# Substitutions in a minibinder against a type 4 pilus major pilin

The target is the major pilin of a type 4 pilus from Enterobacterales, and the binder is a helical miniprotein of 91 residues. All structures and outcomes here come from computational prediction, with nothing measured at the bench.

Target sequence: MVSSNTWGGSVTVQPETSAGNNKTGFSVSYTGVPQEACVTLATKLSQTSVIAETTINTTTTIGPVSAALTGAQCVADTGSAGNNTLKFKSLT

Starting design: MTEEEFENMTLEEMKKELKKKRKELKRRKEIYKELGDEDVDVAEVLIEAIEVMIKGVKERMKDPDKEDEDEILRKGIIFILQLVDDFMKKN

In silico complex, binder last:
Amino acid sequence: MVSSNTWGGSVTVQPETSAGNNKTGFSVSYTGVPQEACVTLATKLSQTSVIAETTINTTTTIGPVSAALTGAQCVADTGSAGNNTLKFKSLT
Amino acid sequence: MTEEEFENMTLEEMKKELKKKRKELKRRKEIYKELGDEDVDVAEVLIEAIEVMIKGVKERMKDPDKEDEDEILRKGIIFILQLVDDFMKKN
Repeated sequence: MVSSNTWGGSVTVQPETSAGNNKTGFSVSYTGVPQEACVTLATKLSQTSVIAETTINTTTTIGPVSAALTGAQCVADTGSAGNNTLKFKSLT
Repeated sequence: MTEEEFENMTLEEMKKELKKKRKELKRRKEIYKELGDEDVDVAEVLIEAIEVMIKGVKERMKDPDKEDEDEILRKGIIFILQLVDDFMKKN
């Protein structure tokens, strides 16, 4: 399921399949995310018990994401436009 | 709310729970905004995820198809509601 987000990107909630597992996991994804919001969202949401994996652009981290990691992974804006994609995935 | 409690809810009841959480997040978002708290961004994206799921329930209710589509939708709603609850409990 897809909709627009506050930054003009997308919000996607979709089922995810674990390798060899019939249980359906889920993910929520946001595109067009500004750098500052990328840092905040990745650090805050990765610490919830529901989220097992956080993907910042092309890099996936299992468990909580540190501020140092977000600083390395979140990319700068183009003027007022955000350039980051975030995906928060459960395993169950 | 527990996974067992969610499993016994109708889609209409789940839509009401989604709307309840949206209202709570909007109230918190205004507080975060007044304080300059970075959690304003977290509240905003969680509100957006809730709105996606509410739209999903509304679309499903317009076409009373077979129950097999309901299970995936219910699991997606539970995922979002649990994410919201974990955020609100820690903040």

The binder lies against the pilin along its third and fourth helices. On helix 3, Glu38 and Asp39 form salt bridges with target Lys44, Val42 and Val45 cover a hydrophobic patch around target Leu41, and Glu48 hydrogen-bonds to the backbone of target Thr6. On helix 4, Phe79 rests against the target's strands, while Asp86 hydrogen-bonds to the loop around target Ser49.

## 1. I72T/L73F

On helix 4, Ile72 grazes target Phe26 and Leu73 rests on target Met1. Predicted binding is essentially unchanged, so the starting design stays. Thr72 settles against target Pro15 and Phe26 and Phe73 keeps the methionine contact, but lost packing at binder Val52 and Met53 may offset any gain.

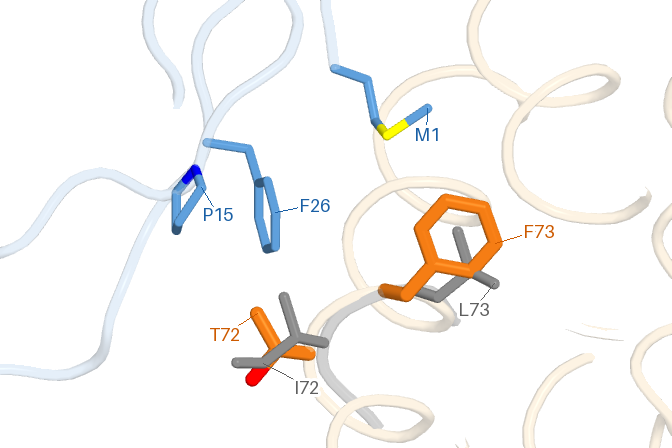
I72T/L73F beside target Met1, Pro15 and Phe26, with old side chains gray, new ones orange and target residues blue. Here and below, any dashes link polar atoms that lie close in one sampled model; the description keeps to bonds found in a majority of the models.

## 2. E48Y/V52E/L73V/F79Y

Binder Glu48 bonds to target Thr6, Val52 and Leu73 meet target Met1, and Phe79 covers target Phe26 and Val28. The candidate ranks far lower. Tyr79 keeps its packing and adds backbone hydrogen bonds, but Tyr48 loses the threonine bond, Glu52 retains only target Val11, and Val73 loses contact. These losses probably outweigh the additions.

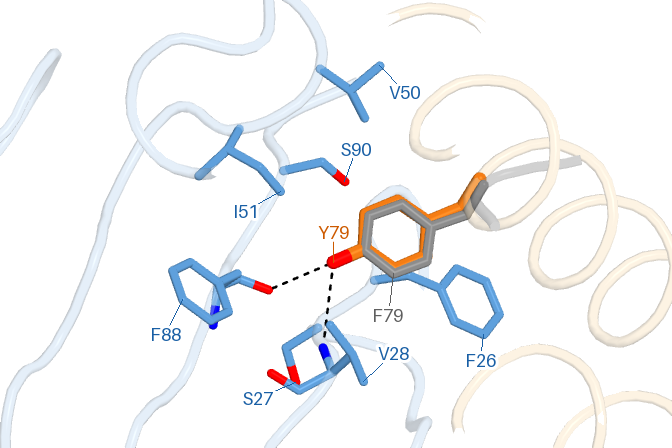
F79Y among target Phe26, Val28, Val50 and Phe88.

## 3. L46V/K75Y

Binder Leu46 brushes target Tyr30 and Leu45, while binder Lys75 lies on target Phe26. The pair is predicted to be deleterious. Both replacements keep similar contacts, and helix 4 gains some packing while Lys90 loses its bond to target Gln47. The contacts offer no clear explanation.

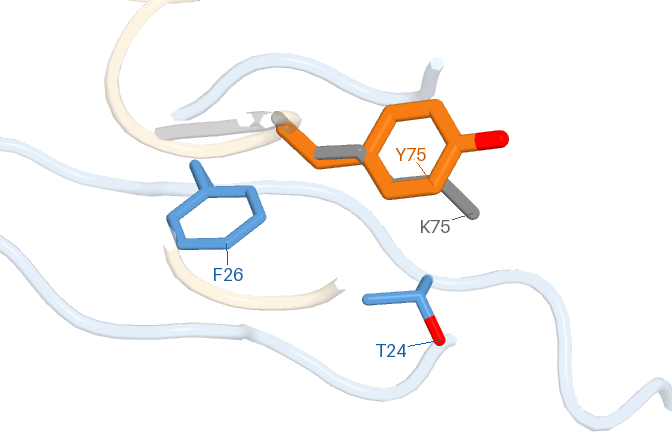
K75Y near target Thr24 and Phe26.

## 4. E48D/K75R

Binder Glu48 touches target Asn5, Thr6 and Val11, and binder Lys75 touches target Phe26. These charge-preserving substitutions are predicted to be neutral and are not kept. Asp48 packs less but still bonds to the backbone of target Thr6, suggesting that this bond matters more than side-chain length.

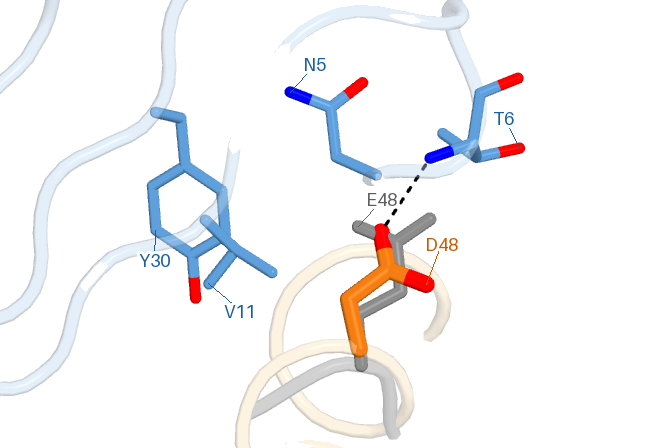
E48D with target Asn5, Thr6, Val11 and Tyr30.

## 5. E38S/A49F/M53I/D86P

Binder Glu38 pairs with target Lys44, Ala49 skims target Val28, Met53 meets target Met1 and Val13, and Asp86 holds the target's Ser49 loop. Predicted binding is sharply reduced. Ser38 trades the salt bridge for a hydrogen bond and Phe49 gains packing, but Pro86 lets go of the loop. Proline, which also disrupts helices, is a plausible cause.

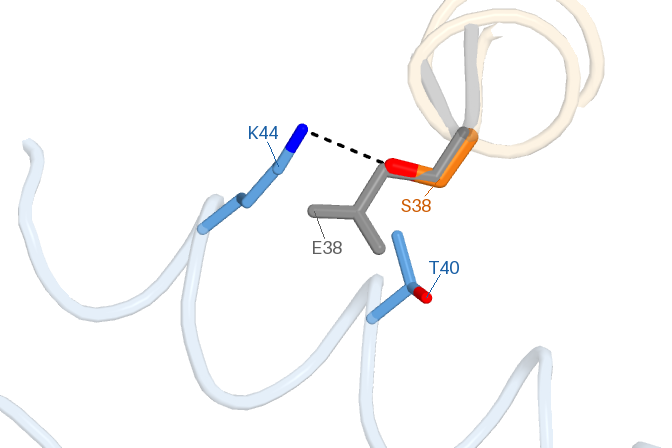
E38S beside target Thr40 and Lys44.

## 6. E38Y/E44H/V45M/G76V

Binder Glu38, Glu44 and Val45 contact target Lys44, Thr6 and Tyr30 respectively, and Gly76 just reaches target Phe26. This candidate is far inferior by the score. Met45 preserves its contacts, His44 moves to target Trp7, and Val76 adds packing. Losing both the position 38 salt bridge and binder Glu48's hydrogen bond may explain the drop.

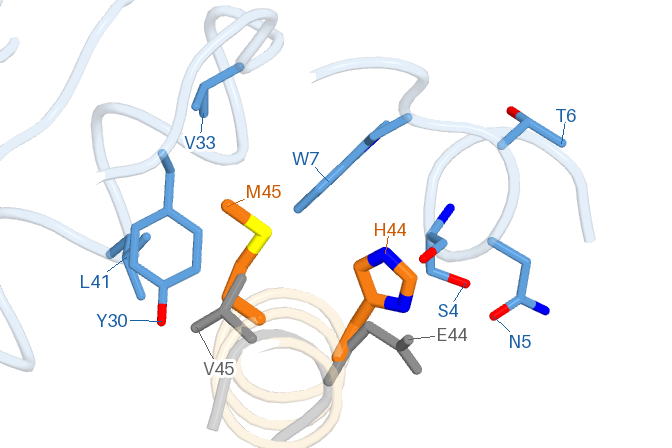
V45M/E44H near target Thr6, Trp7, Tyr30 and Leu41.

## 7. K75L/G76I

Binder Lys75 leans on target Phe26, which binder Gly76 scarcely meets. The candidate ranks about level and is set aside. Leu75 keeps the contact and Ile76 reaches target Met1, Val13 and Phe26, so there appears to be room for an aliphatic side chain, without evident reward.

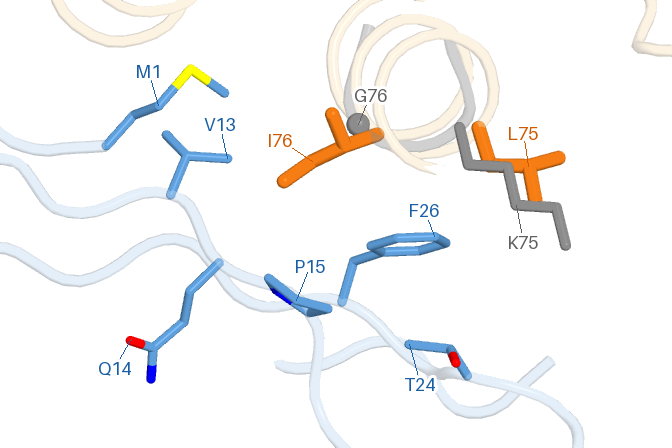
G76I/K75L against target Met1, Val13 and Phe26.

## 8. V42F/E48F/K75F/F87S

Binder Val42 sits against the target's Leu41 helix, Glu48 bonds to target Thr6, Lys75 meets target Phe26, and Phe87 grazes target Thr48. The set is predicted to be strongly deleterious. No reliable binding arrangement emerges, so new contacts cannot be read, although phenylalanine cannot supply the glutamate's hydrogen bond.

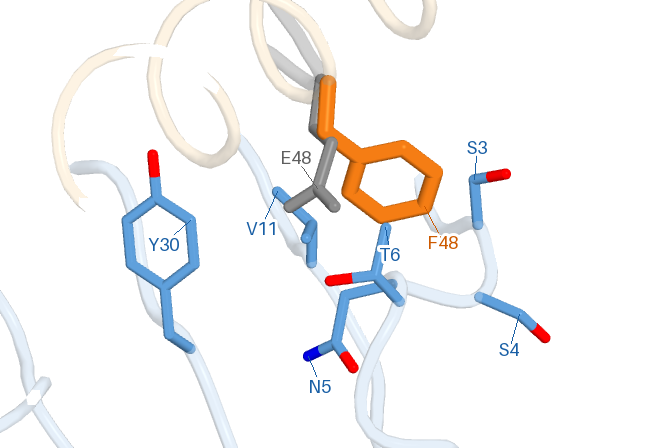
E48F with target Asn5, Thr6 and Val11.

## 9. E3R/Q82L

Glu3, on helix 1, has no stable target contact, and Gln82, on helix 4, lightly touches target Val50. Predicted binding is improved, and this becomes the running best. Arg3 hydrogen-bonds to the backbone of target Thr92. Leu82 remains peripheral, but its neighbor Leu83 now packs against target Val50. Either substitution could be responsible.

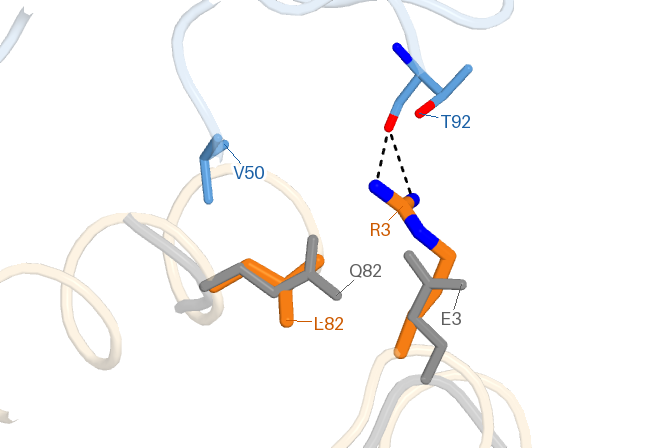
E3R/Q82L near target Val50 and Thr92.

## 10. R3W/E44N/A49Y/V52W

Binder Arg3 bonds to target Thr92, Glu44 touches target Thr6, and Ala49 and Val52 face the target's strands. The candidate ranks lower than the running best. Tyr49 and Trp52 add packing, but Trp3 loses the hydrogen bond and Asn44 disengages. Binder Val45 also loses its backbone bond to target Tyr30, perhaps because the large rings displace helix 3.

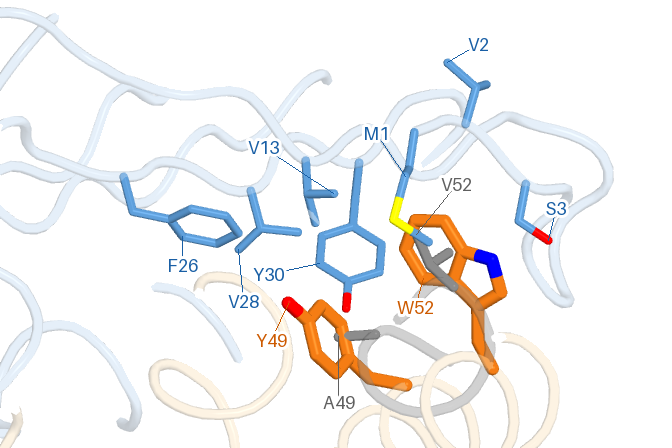
V52W/A49Y against target Met1, Val2, Val13 and Val28.

## 11. E38T/V45A

Binder Glu38 contacts target Thr40 and Lys44, and binder Val45 contacts target Trp7, Tyr30 and Leu41. The predicted effect is neutral, leaving the running best in place. Thr38 gives up the salt bridge but still bonds to target Thr40, while Ala45 loses target Trp7. Neither lost contact seems essential.

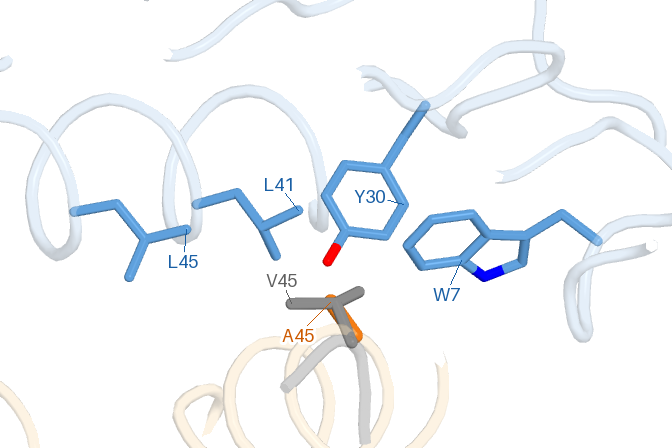
V45A among target Trp7, Tyr30, Leu41 and Leu45.

## 12. E44K/V45A/G56I/E59D

Along helix 3, Glu44 meets target Thr6, Val45 covers the hydrophobic patch, Gly56 skims target Met1, and Glu59 has no lasting contact. The candidate is predicted to bind more weakly. Ile56 gains packing, but Lys44 disengages and binder Val52 loses target Ser3 and Val13. Since V45A is tolerated in candidate 11, the other substitutions are likelier causes.

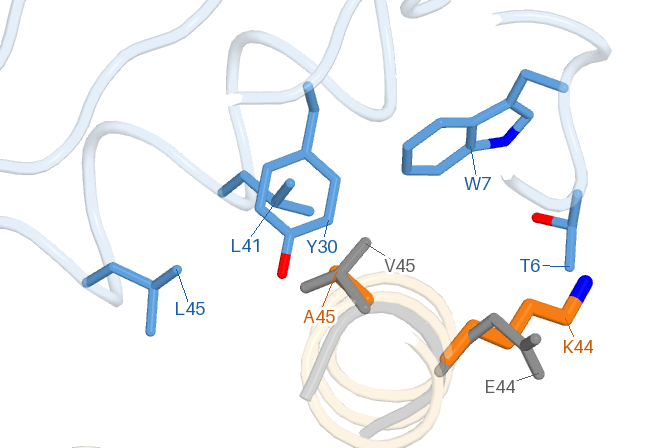
V45A/E44K near target Thr6, Trp7 and Tyr30.

## 13. D39I/D41A/K75Y/L83R

Binder Asp39 pairs with target Lys44, Asp41 brushes target Ala37, Lys75 meets target Phe26, and Leu83 nestles against target Thr48, Val50 and Ile51. The result ranks far lower. The binder shifts, Ile39 loses the salt bridge, and Arg83 bonds to target Ser90 and Leu91. Placing a charge in a largely hydrophobic site may drive the shift.

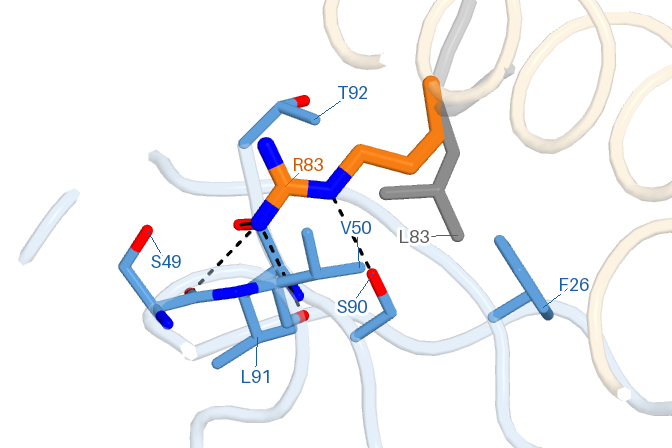
L83R near target Phe26, Val50, Ser90 and Leu91, with the old binder overlaid on the new pose.

## 14. D39M/V42L/K55F/K75L

Binder Asp39 and Val42 engage target Lys44, Lys55 grazes target Val2, and Lys75 rests on target Phe26. Predicted binding is reduced. Leu42 and Leu75 maintain their packing and Phe55 makes no stable contact. Met39 cannot form the salt bridge, a possible cause alongside the lost hydrogen bond from binder Arg3.

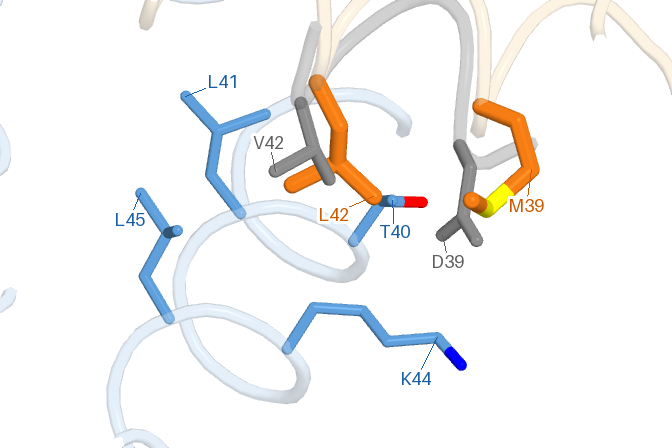
V42L/D39M beside target Thr40, Leu41, Lys44 and Leu45.

## 15. E38T/D86E

Binder Glu38 bonds to target Thr40 and Lys44, and binder Asp86 to target Ser49. The candidate scores about the same and is not carried forward. Thr38 keeps only packing against target Thr40. Glu86 preserves the serine hydrogen bonds, suggesting that this loop accepts either acid.

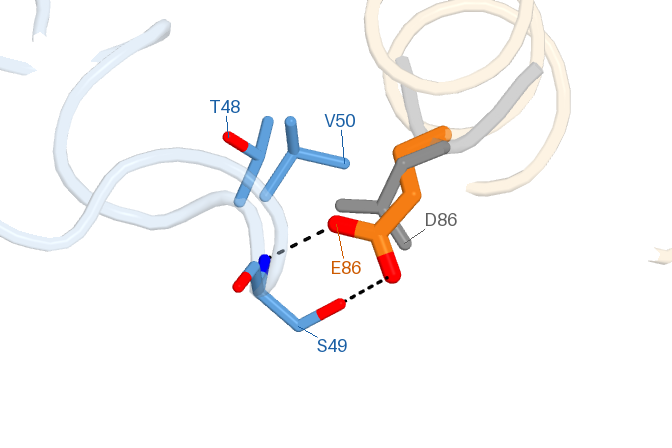
D86E at target Thr48, Ser49 and Val50.

## 16. D41H/V45A

Binder Asp41 lightly contacts target Ala37 and Leu41, and binder Val45 covers target Trp7, Tyr30 and Leu41. Predicted binding is effectively unchanged, and the running best stands. His41 packs against target Ala37, while Ala45 again keeps its backbone bond to target Tyr30, which may be why the smaller residue suffices.

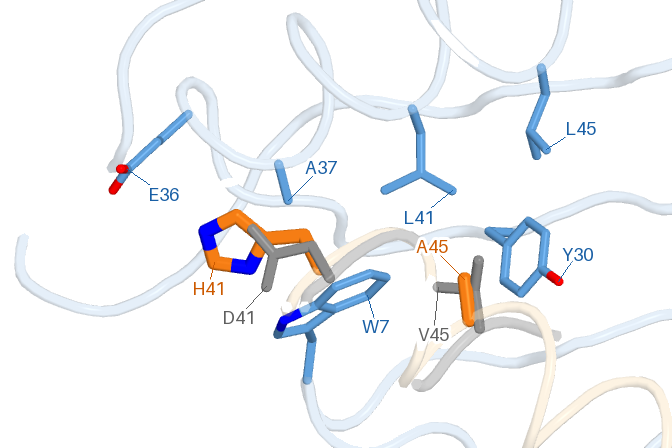
V45A/D41H with target Trp7, Tyr30, Ala37 and Leu41.

## 17. L46P/E48P/G76D/D86E

Binder Leu46 and Gly76 make only glancing contacts, whereas Glu48 and Asp86 bond to target Thr6 and Ser49 respectively. By the score, the candidate is greatly inferior. The binder cannot be placed with confidence. Two prolines within helix 3 probably disrupt it.

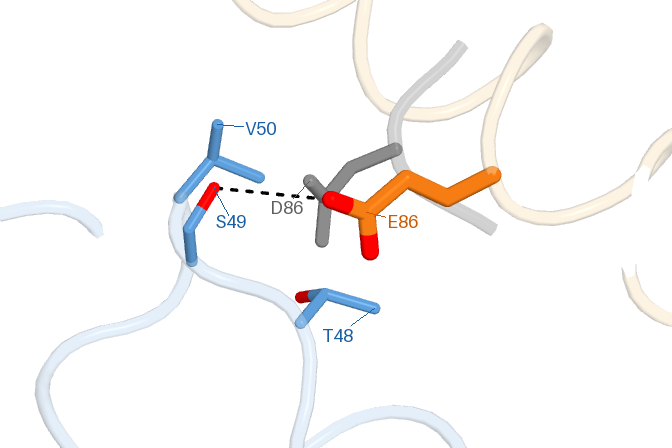
D86E beside target Thr48, Ser49 and Val50.

## 18. E38T/D41H/E67A/K75R

Binder Glu38 engages target Thr40 and Lys44, Asp41 brushes target Ala37, Glu67 has no stable contact, and Lys75 lies on target Phe26. The combination is predicted to bind more tightly and becomes the running best.

Thr38 hydrogen-bonds to target Thr40, His41 to target Glu36, and Arg75 to the backbone of target Lys23 and Thr24, while binder Ala67 stays off the interface. Removing acids near target Glu36 may also ease repulsion. E38T, D41H and K75R each appear in neutral candidates, so the gain may depend on their combination or on E67A.

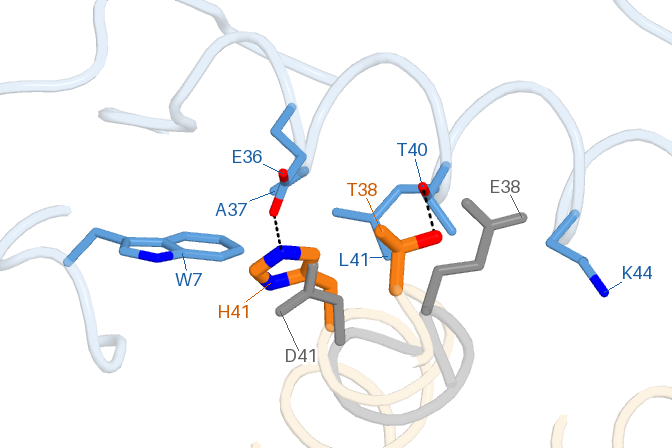
E38T/D41H facing target Glu36, Ala37, Thr40 and Lys44.

## 19. H41V/G76W

Binder His41 bonds to target Glu36, and Gly76 sits at the edge of target Phe26. The candidate ranks far below the running best. Val41 and Trp76 both pack extensively, but the histidine's bond disappears, as do binder Thr38's contacts. Lost polar bonding or crowding by tryptophan could account for the fall.

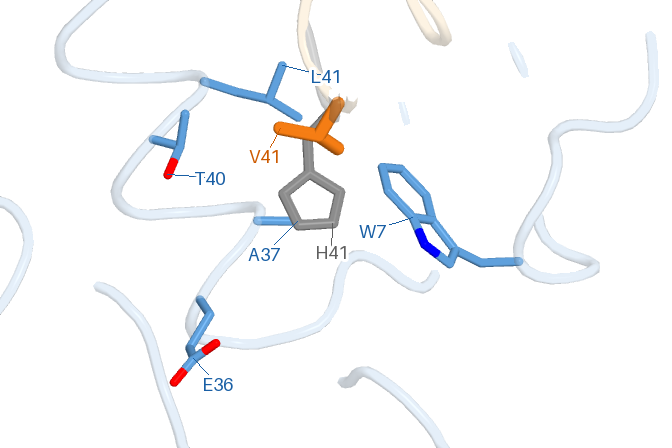
H41V among target Trp7, Glu36, Thr40 and Leu41.

## The final design

Candidate 18 is the overall best, carrying E3R/E38T/D41H/E67A/K75R/Q82L. It ranks higher than the starting design, and its interface is predicted with confidence.

Final sequence: MTREEFENMTLEEMKKELKKKRKELKRRKEIYKELGDTDVHVAEVLIEAIEVMIKGVKERMKDPDKADEDEILRRGIIFILLLVDDFMKKN

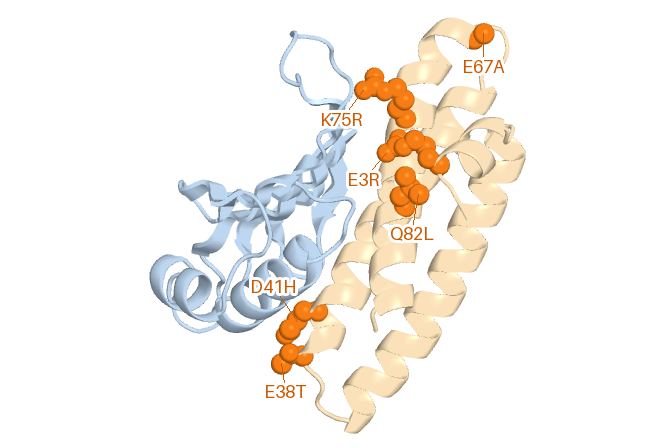
The final complex, with the target pale blue, the binder pale orange and substituted side chains as orange spheres.

## What this target wants from a binder

The predictions favor a hydrophobic center, with binder Val42 and Val45 around target Leu41, Val52 and Phe79 on the target's strands, and Leu83 against target Val50 and Ile51. Alanine is tolerated at binder position 45.

Around that center they favor polar anchors on the binder: an acid at 39 for target Lys44, and either aspartate or glutamate at 48 and 86 for target Thr6 and Ser49. The best design adds Thr38 and His41 facing target Thr40 and Glu36, and arginines at 3 and 75 that reach the target backbone.

They disfavor candidates with prolines in the interface helices, charges at 52 or 83, aromatics at 48, 49 or 75, or hydrophobic residues in place of the polar anchors, although these substitutions always come with others. Extra packing repeatedly fails to improve predicted binding when hydrogen bonds are lost along with it.